# Nanobody design against the Jumonji ARID domain

The target is the ARID domain of mouse Protein Jumonji.

Target sequence: WGPNVQRLACIKKHLRSQGITMDELPLIGGCELDLACFFRLINEMGGMQQVTDLKKWNKLADMLRIPKTAQDRLAKLQEAYCQYLLSYDSLSP

Starting nanobody, numbered sequentially along the chain: EVQLLESGGGEVQPGGSLRLSCAASGFTISRRITSWYRQAPGKQREWVSTIGILGTTEYAESVKGRFTISRDNAKNTLYLQMSSLRAEDTAVYYCATKGFVYGRGGVRRDKYWGQGTLVTVKP

Folding the sequences together gives this model.
């Protein structure tokens, strides 16, 4: 089962249609970034803009198990959102 | 080509303030992670502050509460507002930008540095 596996596959398919190949998950702080979980958590928190406005990026990073000691972890997480999830998230649910 | 040009360094008394600028060309500053670093004489270059693509800021503990990173997207310029300066803040300050290519082999980056601007806090 695994809606996260299906979600990741959908994200990768969308990226390929945009000319972006992602062979492996990005690493932040030495940990693989769970893009499906990241997408789900952002939406549960009301979307990227609400996460930003309510200053919840630090909480989101903690929920994704990114170590607090990882330098630039919030900037890296936001960059990954912009590169890998933003165009996917702009699709209808 | 990516270029970064720092300015605003100089001499200042303890407790004083300075604002550093970093004019960027060859890329859009709001589309990349941009940071300030500093290097004191005889020491390794150390991270000072970062502003992310979405505007979230992060600071080294040694400067938190005293320094503020910001940017002006219309001028394509990164800033570091420094206040409550101490002798320990004396250093050459560099701006840097980096992009990430994500993969299983870790984060790869292109990273560019400015030439630096000297900040001297008088004893």
């Amino acid at each position: 089962w695994g809606p996260n596996v299906q979600r990741l596959a959908c994200i990768k398919k969308h990226l390929r249609s945009q000319g972006i190949t992602m062979d492996e998950l990005p690493l932040i702080g030495g940990c693989e970034l769970d893009l499906a979980c990241f997408f789900r958590l952002i939406n549960e928190m009301g979307g990227m803009q609400q996460v930003t406005d309510l200053k919840k990026w630090n909480k989101l990073a903690d929920m994704l198990r990114i170590p607090k000691t990882a330098q630039d972890r919030l900037a890296k997480l936001q960059e990954a959102y912009c590169q890998y999830l933003l165009s996917y998230d702009s699709l209808s649910p | 080509e990516v270029q970064l040009l720092e300015s605003g360094g100089g001499e200042v008394q303890p407790g004083g303030s300075l604002r550093l600028s970093c004019a960027a060309s060859g890329f859009t500053i709001s589309r990349r992670i941009t940071s300030w670093y500093r290097q004191a004489p005889g020491k390794q270059r150390e991270w000072v502050s970062t502003i992310g693509i979405l505007g979230t800021t992060e600071y080294a503990e040694s400067v938190k509460g005293r320094f503020t990173i910001s940017r002006d997207n219309a001028k394509n310029t990164l800033y570091l507002q420094m206040s409550s300066l101490r002798a320990e803040d004396t250093a050459v300050y560099y701006c840097a930008t980096k992009g990430f290519v994500y993969g299983r082999g870790g984060v790869r980056r292109d990273k560019y540095w400015g030439q630096g601007t000297l900040v001297t806090v008088k004893p």

All structures and binding effects described here are computed predictions, not measurements.

## The three CDR loops

The first candidate changes the nanobody's Thr56 to Trp in CDR2, and Tyr102 to Val and Gly105 to Ile in CDR3. Of this variant and its parent, the starting sequence, the parent is the better predicted binder. Neither has a reliable position on the target, so contacts cannot explain the difference.

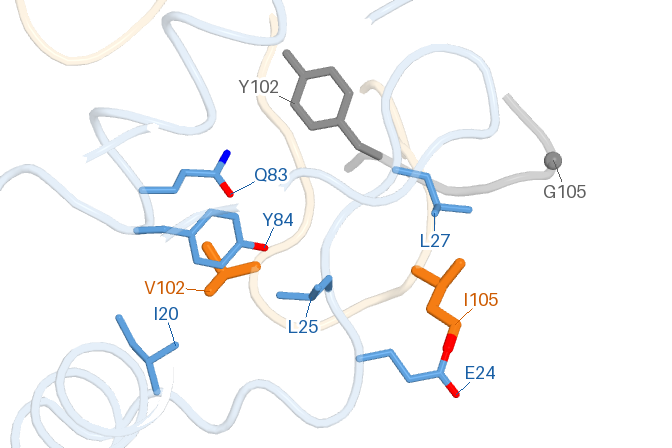
Tyr102 to Val and Gly105 to Ile near target Ile20, Gln83 and Tyr84, with the parent overlaid on the new pose, old side chains gray, new ones orange and target residues blue. Only one of the repeated predictions is pictured each time, with dashes for its possible hydrogen bonds; only those that persist from model to model count as bonds in the text.

Changing Leu54 to Ser and Glu58 to Asn in CDR2, with Gly103 to Tyr in CDR3, is predicted to hurt binding. CDR2 loses a hydrophobic side chain and a charge, but their partners are unknown.

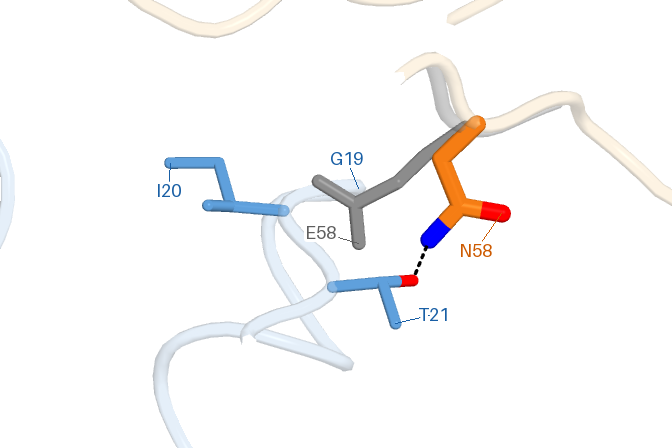
Glu58 to Asn, overlaid near target Gly19, Ile20 and Thr21.

After Ile53 to Tyr in CDR2, with Tyr102 to Ile and Val107 to Tyr in CDR3, modelled binding is worse than the parent's. The rearranged aromatic surface finds no definite site.

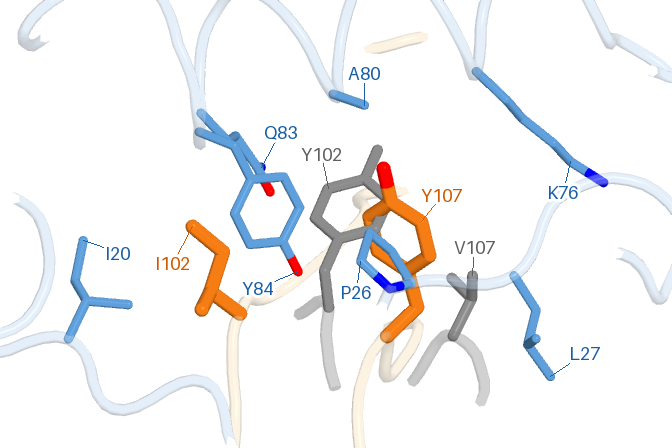
Tyr102 to Ile and Val107 to Tyr, overlaid near target Ile20, Lys76 and Gln83.

With Ile53 to His, Glu58 to Ile and Tyr102 to Lys, affinity is estimated to be lower than the parent's. The loops become more positive, and their placement stays uncertain.

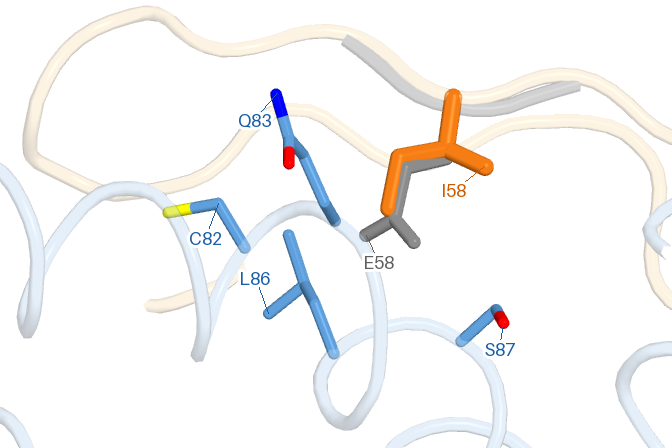
Glu58 to Ile, overlaid near target Cys82, Gln83, Leu86 and Ser87.

For Gly52 to Thr in CDR2, with Lys98 to His and Gly106 to Val in CDR3, the computed interface is worse. Replacing glycines with branched residues restricts the backbone, though no dependable structure shows whether that matters here.

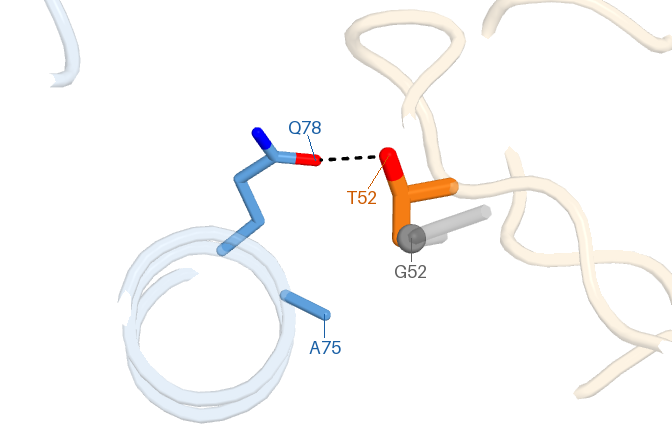
Gly52 to Thr beside target Ala75 and Gln78.

If Gly103 is changed to Phe on its own, binding is expected to weaken. The added CDR3 ring has no identifiable partner, since the complex remains poorly defined.

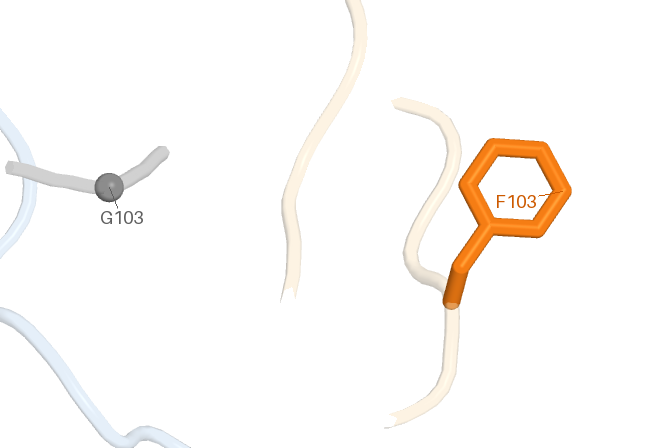
Gly103 to Phe in overlay, with no target residue close enough to draw.

The next candidate combines Arg31 to Asn in CDR1 with Tyr102 to Arg and Arg104 to Pro in CDR3. The prediction favors the parent over this variant, again without trustworthy contacts to say why.

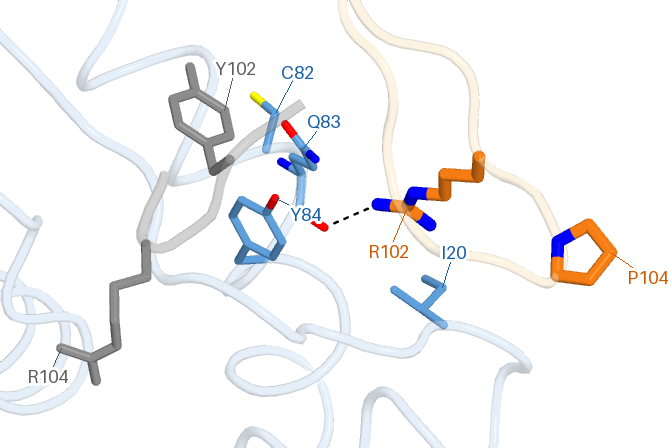
Tyr102 to Arg and Arg104 to Pro, overlaid near target Ile20, Cys82, Gln83 and Tyr84.

Together, Ile53 to Tyr, Leu54 to Asn and Arg104 to Trp hurt predicted binding. No clear binding mode emerges, and the starting nanobody remains the parent sequence.

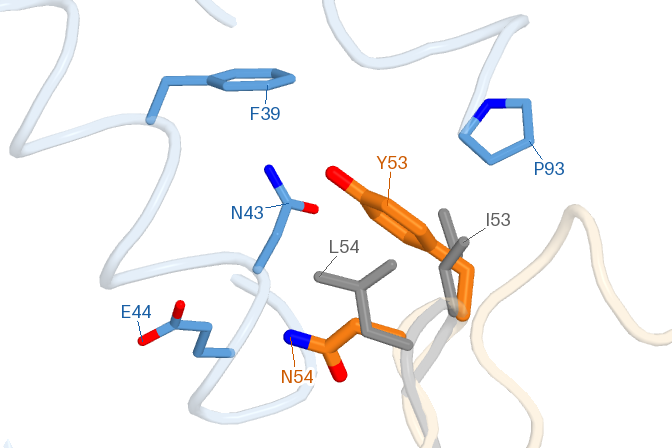
Leu54 to Asn and Ile53 to Tyr, overlaid near target Phe39, Asn43 and Glu44.

## CDR2 and its neighbors

After Thr56 to Val alone, predicted binding is far better than that of the parent sequence. The nanobody now takes a defined position, with Val56 resting against target Trp57 and Gln78 and its backbone hydrogen-bonded to Gln78. Nearby, the nanobody's Leu54 meets target Met48, Trp57, Gln78 and Cys82.

Valine keeps threonine's shape but replaces the hydroxyl with a methyl, which plausibly suits the tryptophan surface and avoids burying a polar group. This candidate becomes the parent sequence.

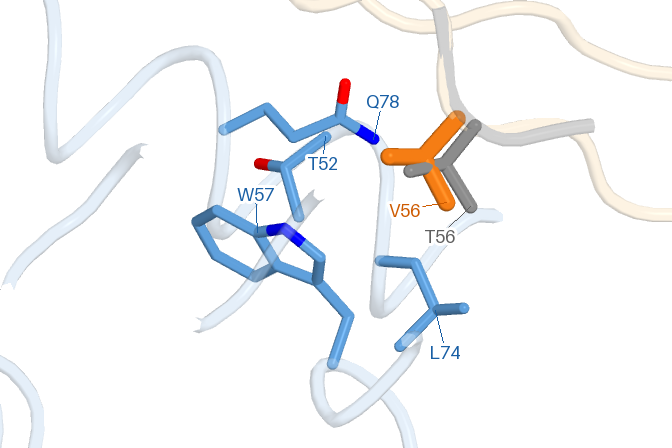
Thr56 to Val among target Thr52, Trp57, Leu74 and Gln78.

The variant with Ile53 to Met, Leu54 to Phe and Tyr102 to Arg has a higher estimated affinity than this parent. Met53 lies against target Glu79 and Cys82, as isoleucine did. Phe54 keeps leucine's contacts, including a backbone hydrogen bond to target Gln78, and also reaches Tyr81. Arg102 gives up tyrosine's hydrogen bond and packing with target Gln83 and leans on Ile20 instead.

Elsewhere, Val56 gains contact with target Leu74, while backbone hydrogen bonds are lost from Gly55 and Val56 to target Gln78, and from Phe100 to target Glu79. Fuller hydrophobic packing may outweigh those losses, but no single change can take the credit. All three are carried forward.

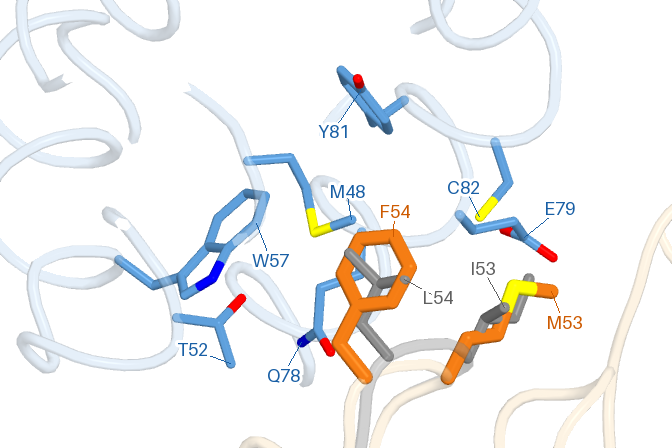
Leu54 to Phe and Ile53 to Met near target Met48, Trp57, Glu79, Tyr81 and Cys82.

For Thr50 to Asn in CDR2, the modelled interface is about as good as the parent's. Threonine sits against target Asp72 and hydrogen-bonds to it, whereas asparagine only grazes Gln71, Asp72 and Ala75. Framework Tyr37 and Trp47 also lose their respective hydrogen bonds to target Gln71 and Asp72.

In exchange, the nanobody's Glu58 no longer crowds the like charge of Asp72, Arg102 and Val107 engage target Gln83, and Gly106 bonds to the backbone of target Thr21. These effects may cancel, and Thr50 stays.

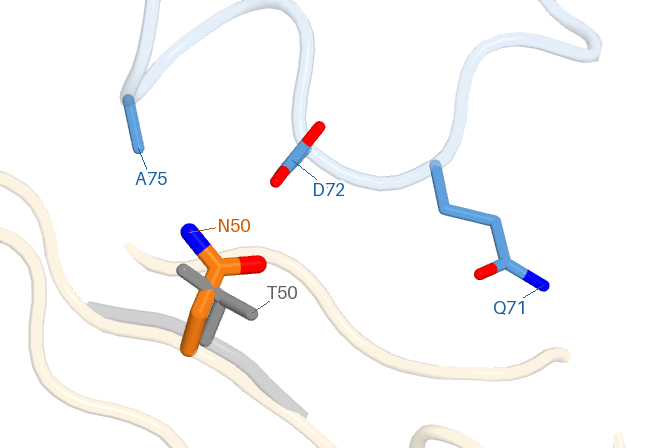
Thr50 to Asn beside target Gln71, Asp72 and Ala75.

If Ile33 to His in CDR1 is introduced with Met53 to Leu and Phe54 to Asn, binding is predicted to weaken greatly. In the parent, Ile33 covers target Ala75, Lys76 and Glu79, and Phe54 fills the patch around target Trp57. The variant can no longer be placed reliably. Making two hydrophobic contacts polar is a likely cause, though the three changes cannot be separated, and none is kept.

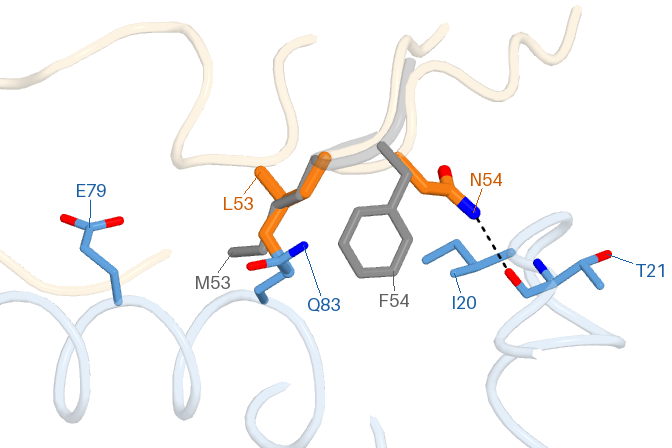
Phe54 to Asn and Met53 to Leu, overlaid near target Ile20, Thr21, Glu79 and Gln83.

Between the parent sequence and a candidate with Ile33 to Asp, Val56 to Leu and Glu58 to Ala, the better predicted binder is the parent. The variant docks differently: Asp33 touches target Leu86 near the like-charged Asp89, Leu56 moves to target Cys82, and Ala58 meets target Ser87.

Glu58 had hydrogen-bonded to the backbone of target Arg73, Leu74 and Ala75, which an alanine side chain cannot do. That loss, or an acid at position 33 facing target Glu79, could disfavor the old arrangement. The parent stands.

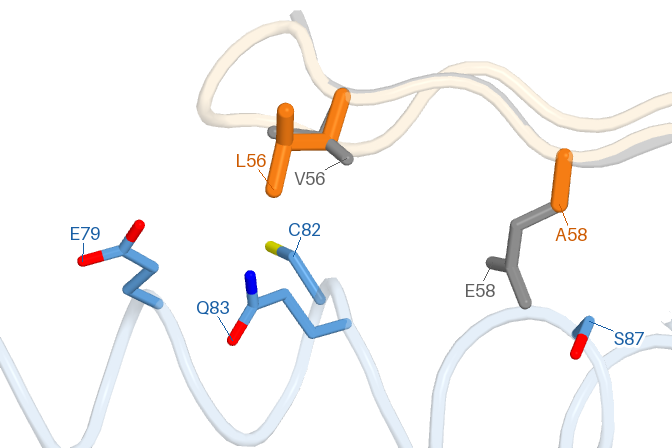
Val56 to Leu and Glu58 to Ala, overlaid near target Glu79, Cys82, Gln83 and Ser87.

## CDR3 and CDR1

Changing Ile29 to Leu in CDR1, with Phe100 to Leu and Gly103 to Val in CDR3, helps predicted binding slightly. Leu100 touches target Glu79 and Gln83 just as phenylalanine did, and positions 29 and 103 make no lasting contact before or after. The contacts do not explain this small gain, but the candidate becomes the parent sequence.

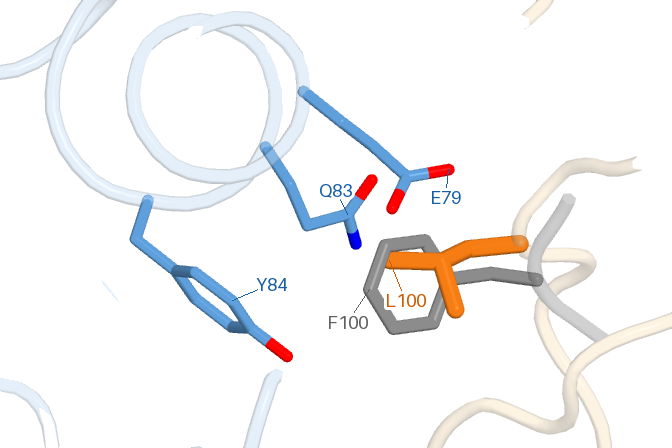
Phe100 to Leu beside target Glu79, Gln83 and Tyr84.

Modelled binding after Arg102 to Asn is on par with the parent's. Arginine lies along target Ile20 and, in this parent, hydrogen-bonds to the backbone of Gln18. Asparagine bonds to target Gln83 instead, suggesting that either polar arrangement serves. Arg102 is retained.

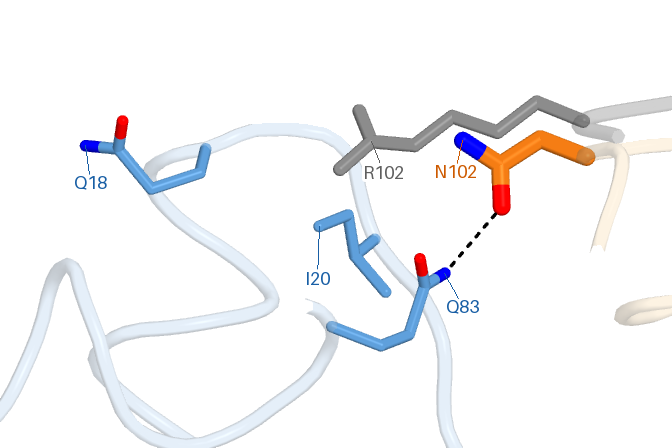
Arg102 to Asn near target Gln18, Ile20 and Gln83.

## The tip of CDR2

With Met53 to Ile, Phe54 to Leu and Val56 to Thr, affinity is estimated to be lower than the parent's. These changes restore the starting CDR2. Position 53 loses target Cys82, and position 54 loses Tyr81 and Cys82. Thr56 still touches target Leu74 and hydrogen-bonds to Gln78, but leaves Trp57.

New contacts from the nanobody's Val107 to target Ile20 and Gln83 apparently do not make up for the thinner packing, and the parent is kept. The variant still docks in a defined way, so Val56 is not essential for that in this background.

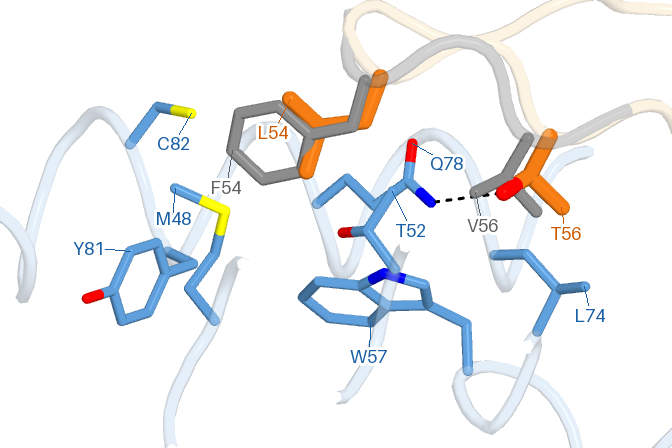
Phe54 to Leu and Val56 to Thr near target Met48, Trp57, Leu74, Gln78 and Tyr81.

## The whole interface

The best design carries Ile29 to Leu, Ile53 to Met, Leu54 to Phe, Thr56 to Val, Phe100 to Leu, Tyr102 to Arg and Gly103 to Val. It is predicted to bind far better than the start, with moderate confidence in the modelled interface.

Final sequence: EVQLLESGGGEVQPGGSLRLSCAASGFTLSRRITSWYRQAPGKQREWVSTIGMFGVTEYAESVKGRFTISRDNAKNTLYLQMSSLRAEDTAVYYCATKGLVRVRGGVRRDKYWGQGTLVTVKP

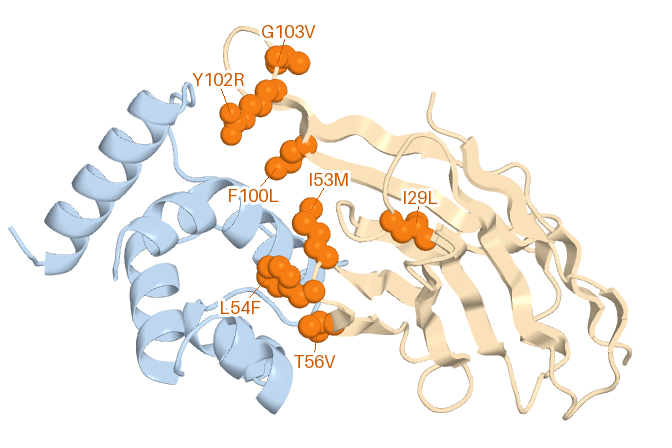
The final complex, with the target pale blue, the nanobody pale orange and side chains that differ from the start as orange spheres.

The predictions favor a hydrophobic CDR2 against the helical surface formed by target Met48, Trp57, Leu74, Gln78, Tyr81 and Cys82. The clearest evidence is for a small, nonpolar valine at nanobody position 56. An aromatic ring at 54 and methionine at 53 are supported only as parts of combined changes.

Around this core, the nanobody's Ile33 and Leu100 supply nonpolar packing near target Glu79, and Glu58 bonds to the target backbone. Tyr37, Trp47 and Thr50 hydrogen-bond to the target's Gln71–Asp72 loop, though those bonds appear replaceable. Lys98 and Arg109 form salt bridges with target Asp72 and Glu79, respectively, and position 102 accepts either arginine or asparagine.

The predictions argue against thinning the CDR2 packing, and against combinations that put polar residues at nanobody positions 33 and 54 or remove the carboxylate at 58.